Designing a nanobody against a DUF5615 family protein

The target is a DUF5615 family PIN-like protein from Gemmatimonadota: MSPPLLFDVHVHHGACARLREAGIDAVHGGDEGLGGADDLDVLLAAAEEGRVVVTRNYQDFAPLVEELVRRGREFPGVLFLSPAIPPSDLAAHVRALSACSEAAADGNPVRNTYGWVGPA

The starting nanobody, numbered sequentially along its chain: QVQLQESGGGLVQAGGSLRLSCAASGITLSDNLLAWYRQTPGKQRERIAIITSLGTTYYVDSVKGRFTISRDDAKNTMYLQMNSLIPEDTAVYYCNLKDLSDSKDEEFWGRGTQVTVSS

In silico complex, binder last:
Amino acid sequence: MSPPLLFDVHVHHGACARLREAGIDAVHGGDEGLGGADDLDVLLAAAEEGRVVVTRNYQDFAPLVEELVRRGREFPGVLFLSPAIPPSDLAAHVRALSACSEAAADGNPVRNTYGWVGPA
Amino acid sequence: QVQLQESGGGLVQAGGSLRLSCAASGITLSDNLLAWYRQTPGKQRERIAIITSLGTTYYVDSVKGRFTISRDDAKNTMYLQMNSLIPEDTAVYYCNLKDLSDSKDEEFWGRGTQVTVSS
Repeated sequence: MSPPLLFDVHVHHGACARLREAGIDAVHGGDEGLGGADDLDVLLAAAEEGRVVVTRNYQDFAPLVEELVRRGREFPGVLFLSPAIPPSDLAAHVRALSACSEAAADGNPVRNTYGWVGPA
Repeated sequence: QVQLQESGGGLVQAGGSLRLSCAASGITLSDNLLAWYRQTPGKQRERIAIITSLGTTYYVDSVKGRFTISRDDAKNTMYLQMNSLIPEDTAVYYCNLKDLSDSKDEEFWGRGTQVTVSS
């Protein structure tokens, strides 16, 4: 069982529904009222719900993770989608995140840090 | 009372340069996450540059290589050096400080400074 996920609003919206059909708890920031929210607000909202943020935006989230780690703050983590996963390719998102979920088993390998998700 | 005050904005020709400053009072910049945002009318604010408390910098692609964020801890001031300006850089620029030292996650904003780039 992978950790529950929250997609940053710029990540493929349709992939969340397909992941839920496959038994992965995933929500999209646009459906959570986070359209227009700052990246810190997205990360904190995800943390409040125990969700790992899924995003392509390394430049926006990496500095936040660095600061939280430096301060010893607990958060579920961030998963960065590799550029090798085409942004419009729903099936590629589902394959990559399903493989990531299977590899995580019943834990959260990105707790208090970040990881990369490559194409499956 | 925490205050952030931007300065250095104005009108500049395309290809020109500006240096924005953000002076802080009531809070120390050196241990906090600092950023520059910009906003054009009718659009959401965009974070364009970040400098972490450890000095690591991050930029959005549209400004990378042209803009440089920096800080001067002795002056309690953050800077944005803006080179090779283009009309698309026209916006109100805001400095931002995030204090992540506790669960309050306090965030402070400047009042903004207008940058206008003419062709």

All structures and binding effects described here are computed predictions, not experimental measurements.

Round 1. L33→Y and E107→F go into the starting nanobody, our first reference. In CDR1, L33 rests against target E67, while in CDR3, E107 sits near the like-charged target D38 and D41. The variant's predicted hold on the target is far looser. No reliable binding pose emerges, and neither substitution can be blamed individually.

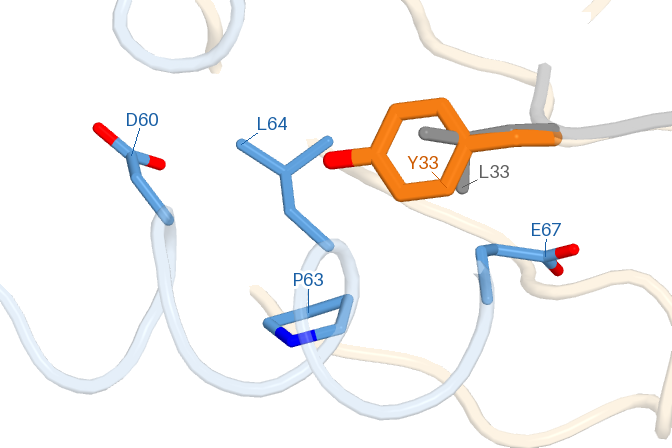
L33→Y near target P63, L64 and E67, with the old side chain gray, the new one orange and target residues blue. Only one of the repeated predictions is pictured each time, with dashes for its possible hydrogen bonds; the text goes by what most predictions agree on, which may be fewer bonds.

Round 2. T52→I changes a CDR2 residue that lies against target P63 and E66 and hydrogen-bonds to the latter. With it, the binder is predicted to grip the target worse. Its placement is uncertain, but isoleucine has no hydroxyl to offer the glutamate, a plausible cost.

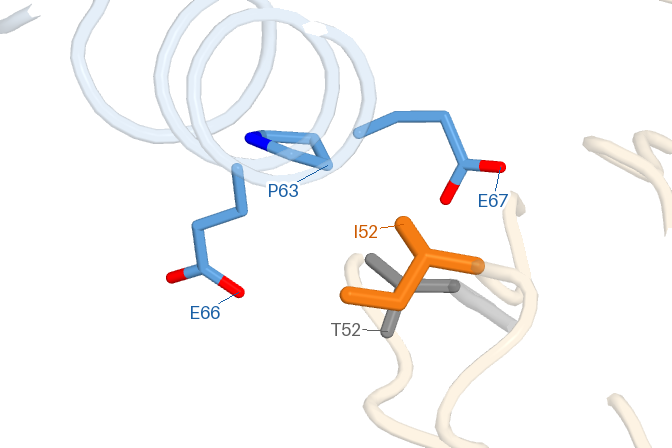
T52→I beside target P63, E66 and E67.

Round 3. D31→E and L33→Y both alter CDR1, where D31 makes backbone hydrogen bonds with target R70 and R71, and L33 touches target E67. The pair sharply weakens predicted affinity, leaving no dependable pose. Tyrosine 33 is shared with round 1 and may be too bulky, though it has not been tested alone.

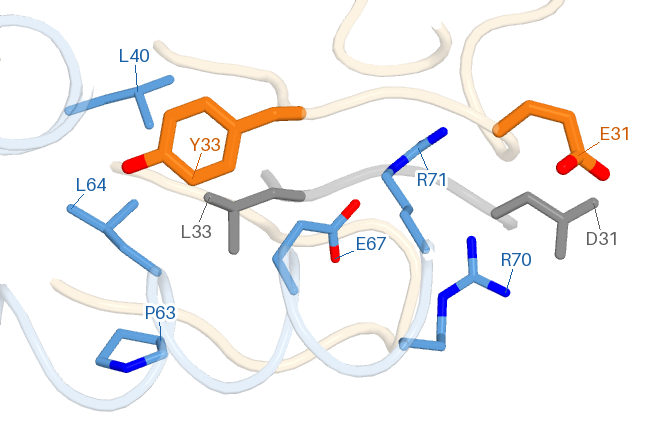
D31→E and L33→Y near target E67, R70 and R71.

Round 4. Y58→L replaces a CDR2 ring that rests on target A62 and P63. In its presence, modelled binding appears enhanced, and this becomes the reference. The leucine meets target D60 and L64 instead. Binder D31 gains a salt bridge to target R70 and binder L33 reaches target L40, while framework R47 loses its bonds to target D60. The benefit may come from this wider rearrangement.

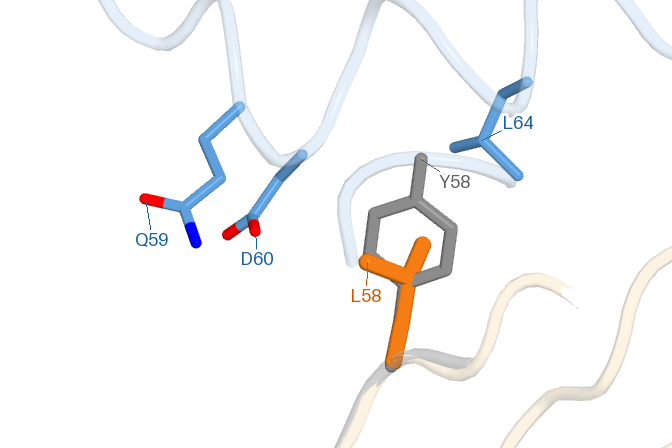
Y58→L near target Q59, D60 and L64, with the old binder laid onto the new pose.

Round 5. L33→H swaps a leucine now touching target L40 and E67. Placed in the reference, it shifts predicted binding unfavorably. Histidine keeps both contacts and adds a hydrogen bond to E67, but binder R47 loses a salt bridge to target D38, and binder L58 loses its packing. A ring here may disturb more than one new bond repays.

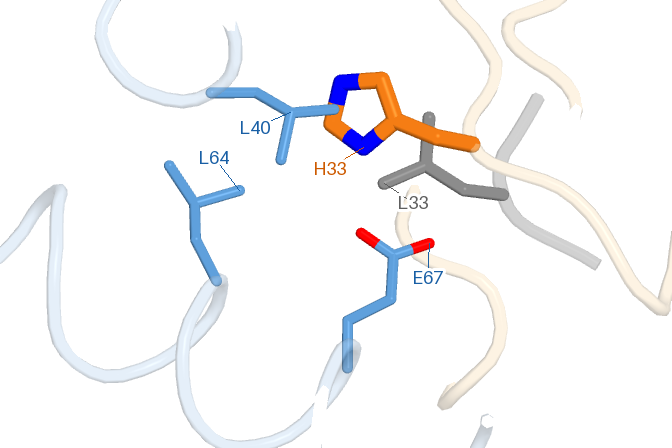
L33→H beside target L40, L64 and E67.

Round 6. D99→S and D105→S remove two CDR3 charges. D99 forms a salt bridge with target R71, while D105 pairs with target R73 and leans on target L44. Carrying both, the binder is severely impaired in predicted binding. Its pose is unresolved, but losing two partners for the target's arginines is a likely cause.

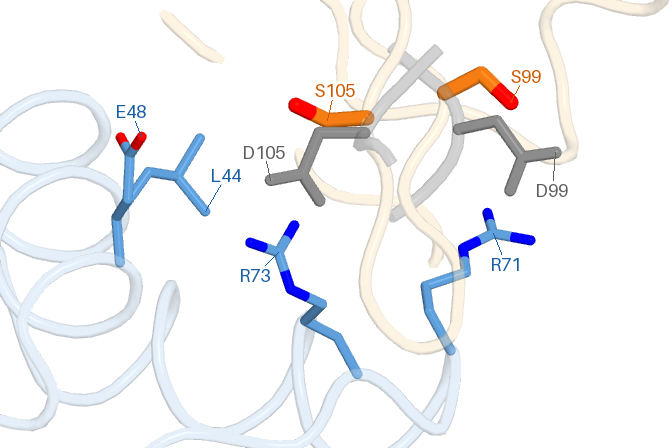
D99→S and D105→S near target L44, R71 and R73.

Round 7. L100→Y enlarges a CDR3 residue nestled against target L44 and L68. Judged against the reference, the predicted hold is looser. Tyrosine additionally touches target L40, R71 and R73, yet binder D31 loses its salt bridge to target R70, and binder D102 its backbone hydrogen bond to target R73. The ring may win its extra contacts by displacing its neighbors.

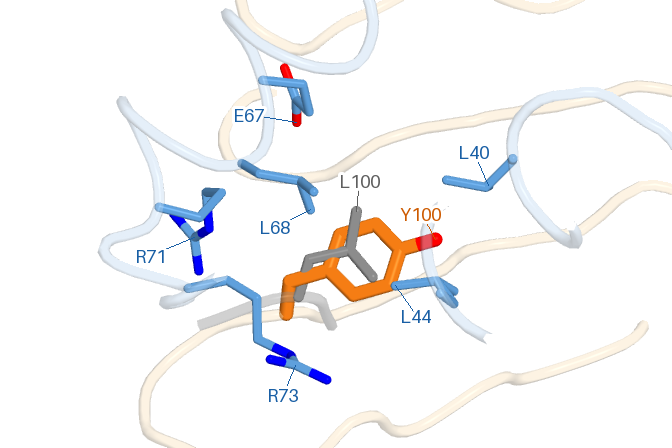
L100→Y among target L40, L44, L68, R71 and R73.

Round 8. T52→H in CDR2 comes with S103→K in CDR3. Here T52 only grazes target P63 and E67, and S103 just brushes target R73. With both, the binder is expected to grip far worse. No convincing pose is found. Histidine might crowd the target helix, or lysine might repel R73.

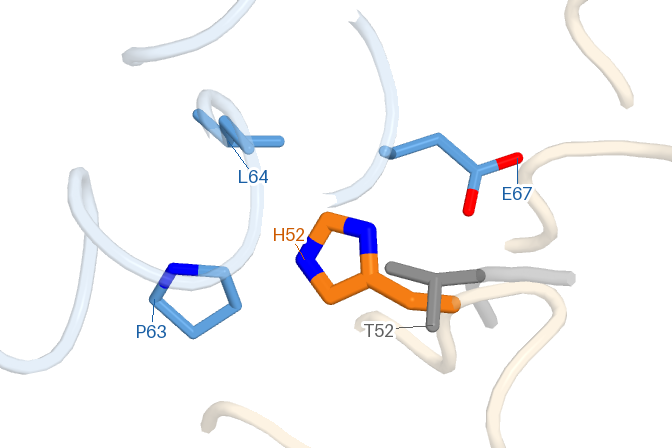
T52→H near target P63, L64 and E67.

Round 9. L54→Q and T56→S alter CDR2 residues resting on target R70 and P63, respectively. The pair improves predicted affinity and is carried forward. Both contacts persist, and binder D31 now packs against target R71. Glutamine may suit a charged neighbor better than leucine does, but the contacts change too little to explain the gain or assign credit.

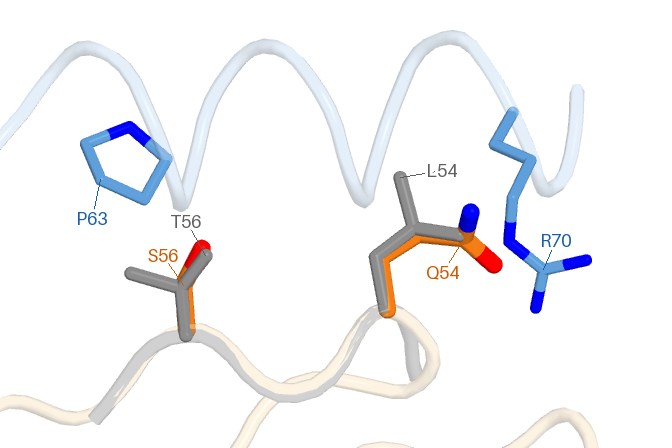
L54→Q and T56→S beside target R70 and P63.

Round 10. S53→D in CDR2 accompanies D102→T in CDR3. S53 hydrogen-bonds to target E67 through both side chain and backbone, and D102 makes a backbone hydrogen bond with target R73. In their presence, modelled binding appears greatly diminished. There is no trustworthy pose, though putting a carboxylate against E67 is a reasonable suspect.

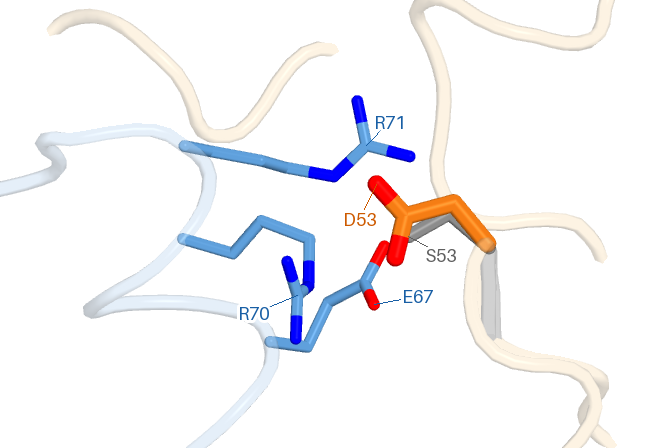
S53→D near target E67, R70 and R71.

Round 11. L58→Y restores the original CDR2 tyrosine, alongside E107→T in CDR3. L58 touches target D60 and L64, and E107 has no consistent partner. Together they shift predicted binding favorably, giving a new reference. The pose moves, and the tyrosine covers the target's own Y58, Q59, A62 and P63 and hydrogen-bonds to target E66. Binder R47 gains salt bridges to target D39 and D60, while CDR1 sheds some contacts. T107 has no steady partner either, but removing a charge near the target's aspartates may help. Given round 4, the better residue at 58 probably depends on context.

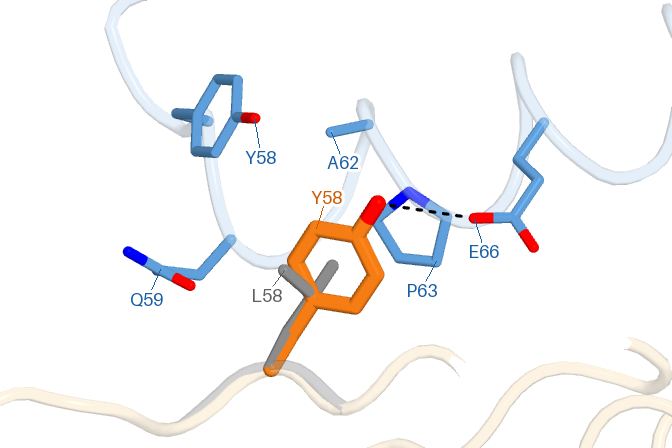
L58→Y against target Y58, Q59, A62, P63 and E66, with the old binder laid onto the new pose.

Round 12. L100→V shortens the CDR3 leucine, which now lies against target L40, E67 and R71. Carrying it, the binder is heavily impaired in predicted binding. Valine retains only the packing on L40, though it gains a backbone hydrogen bond with target R73. With tyrosine also faring worse, this spot seems sized for leucine.

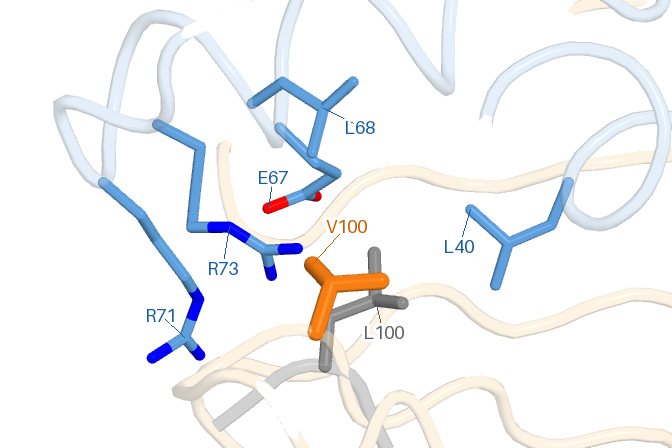
L100→V near target L40, E67, R71 and R73.

Round 13. D31→N in CDR1 is paired with I50→Y in CDR2. D31 forms salt bridges with target R70 and R71, and I50 sits on target P63. The predicted hold is much looser than the reference's. Asparagine manages only hydrogen bonds to those arginines, the tyrosine meets target L64, and binder R47 loses its salt bridges to target D39 and D60. Lost charge, added bulk or both could be responsible.

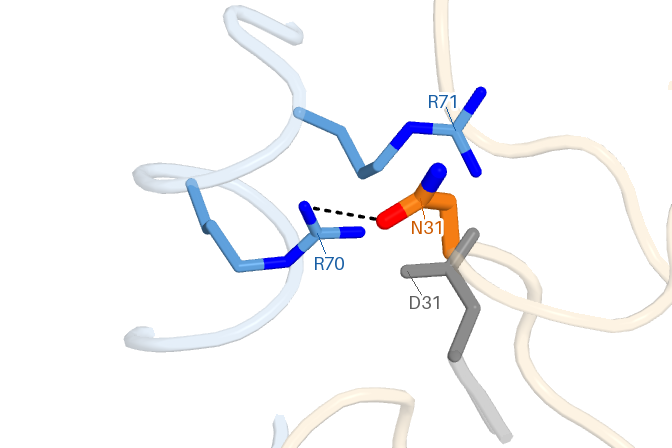
D31→N beside target R70 and R71.

Round 14. S53→T in CDR2 comes with D105→T in CDR3. S53 hydrogen-bonds to target E67 and R70, while D105 touches target L44 and pairs with target R73. With these, the binder is predicted to grip worse. T53 keeps serine's bonds and adds packing. T105 touches target L40 and L44 but cannot form the salt bridge, making it the likelier culprit.

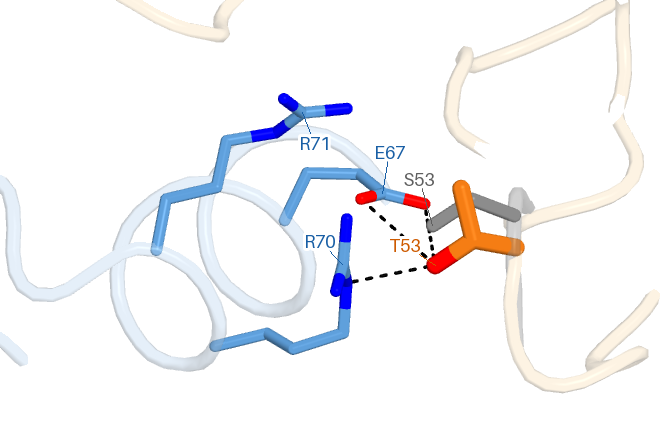
S53→T beside target E67, R70 and R71.

Round 15. S101→D changes a CDR3 serine in faint contact with target R71. It leaves predicted affinity about as it is, and the reference stays. The aspartate does form a salt bridge with R71, but binder D31 already pairs with that arginine, so a second partner may add little.

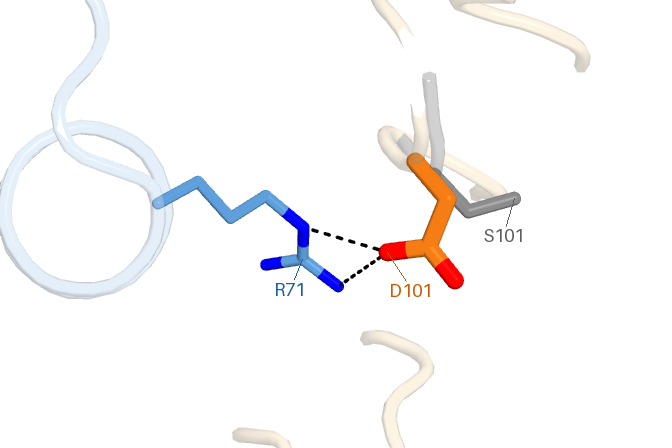
S101→D beside target R71.

Round 16. L100→D and D105→M both alter CDR3. L100 rests on target L40, E67 and R71, and D105 contacts target L44 and R73. In their presence, modelled binding appears drastically diminished. No credible pose remains. The pair probably puts a charge where hydrophobic packing is needed while removing the charge that R73 favors.

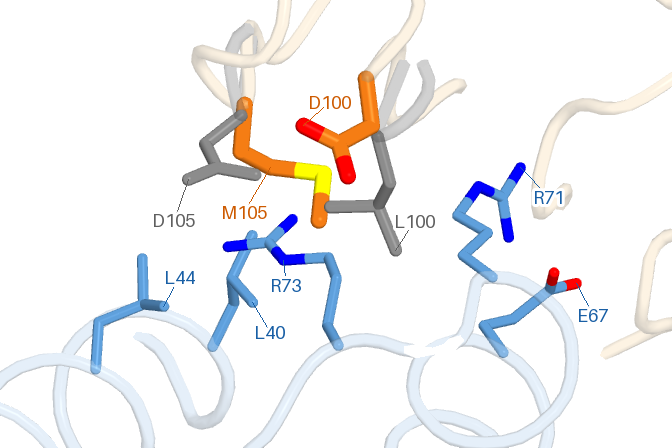
L100→D and D105→M near target L40, L44, E67, R71 and R73, with the variant laid onto the earlier design's pose.

The best design overall comes from round 11 and differs from the start by L54→Q, T56→S and E107→T: QVQLQESGGGLVQAGGSLRLSCAASGITLSDNLLAWYRQTPGKQRERIAIITSQGSTYYVDSVKGRFTISRDDAKNTMYLQMNSLIPEDTAVYYCNLKDLSDSKDETFWGRGTQVTVSS

Its predicted binding is far better than the starting nanobody's, with moderate confidence in the modelled interface.

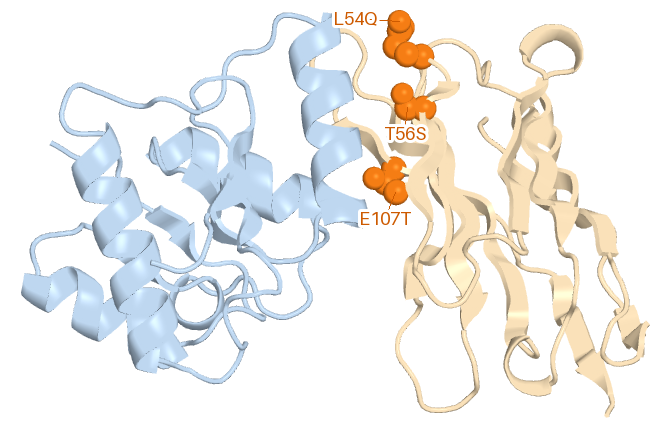
The final complex, with the target pale blue, the binder pale orange and side chains that differ from the start shown as orange spheres.

Against this target, the predictions favor complementary charges around closely fitted packing. Binder D31 and D105 supply acids for target R70, R71 and R73, while binder R47 and K98 meet the acidic patch of target D38, D39 and D60. Binder position 100 prefers leucine to both valine and tyrosine, and leucine also fares best at 33.

Along the target helix bearing E66, E67 and R70, the favored design presents small hydroxyl residues at binder 52, 53 and 56, with glutamine at 54. Binder I50 and Y58 cover target P63, although leucine at 58 is favored in an earlier background.

The predictions argue against rings at binder 33 and 100 and replacing T52. Less certainly, since these changes come only in pairs, they discourage neutralizing binder D31 or D105, enlarging I50, or adding an acid at 53. An extra contact alone is no promise of better predicted binding.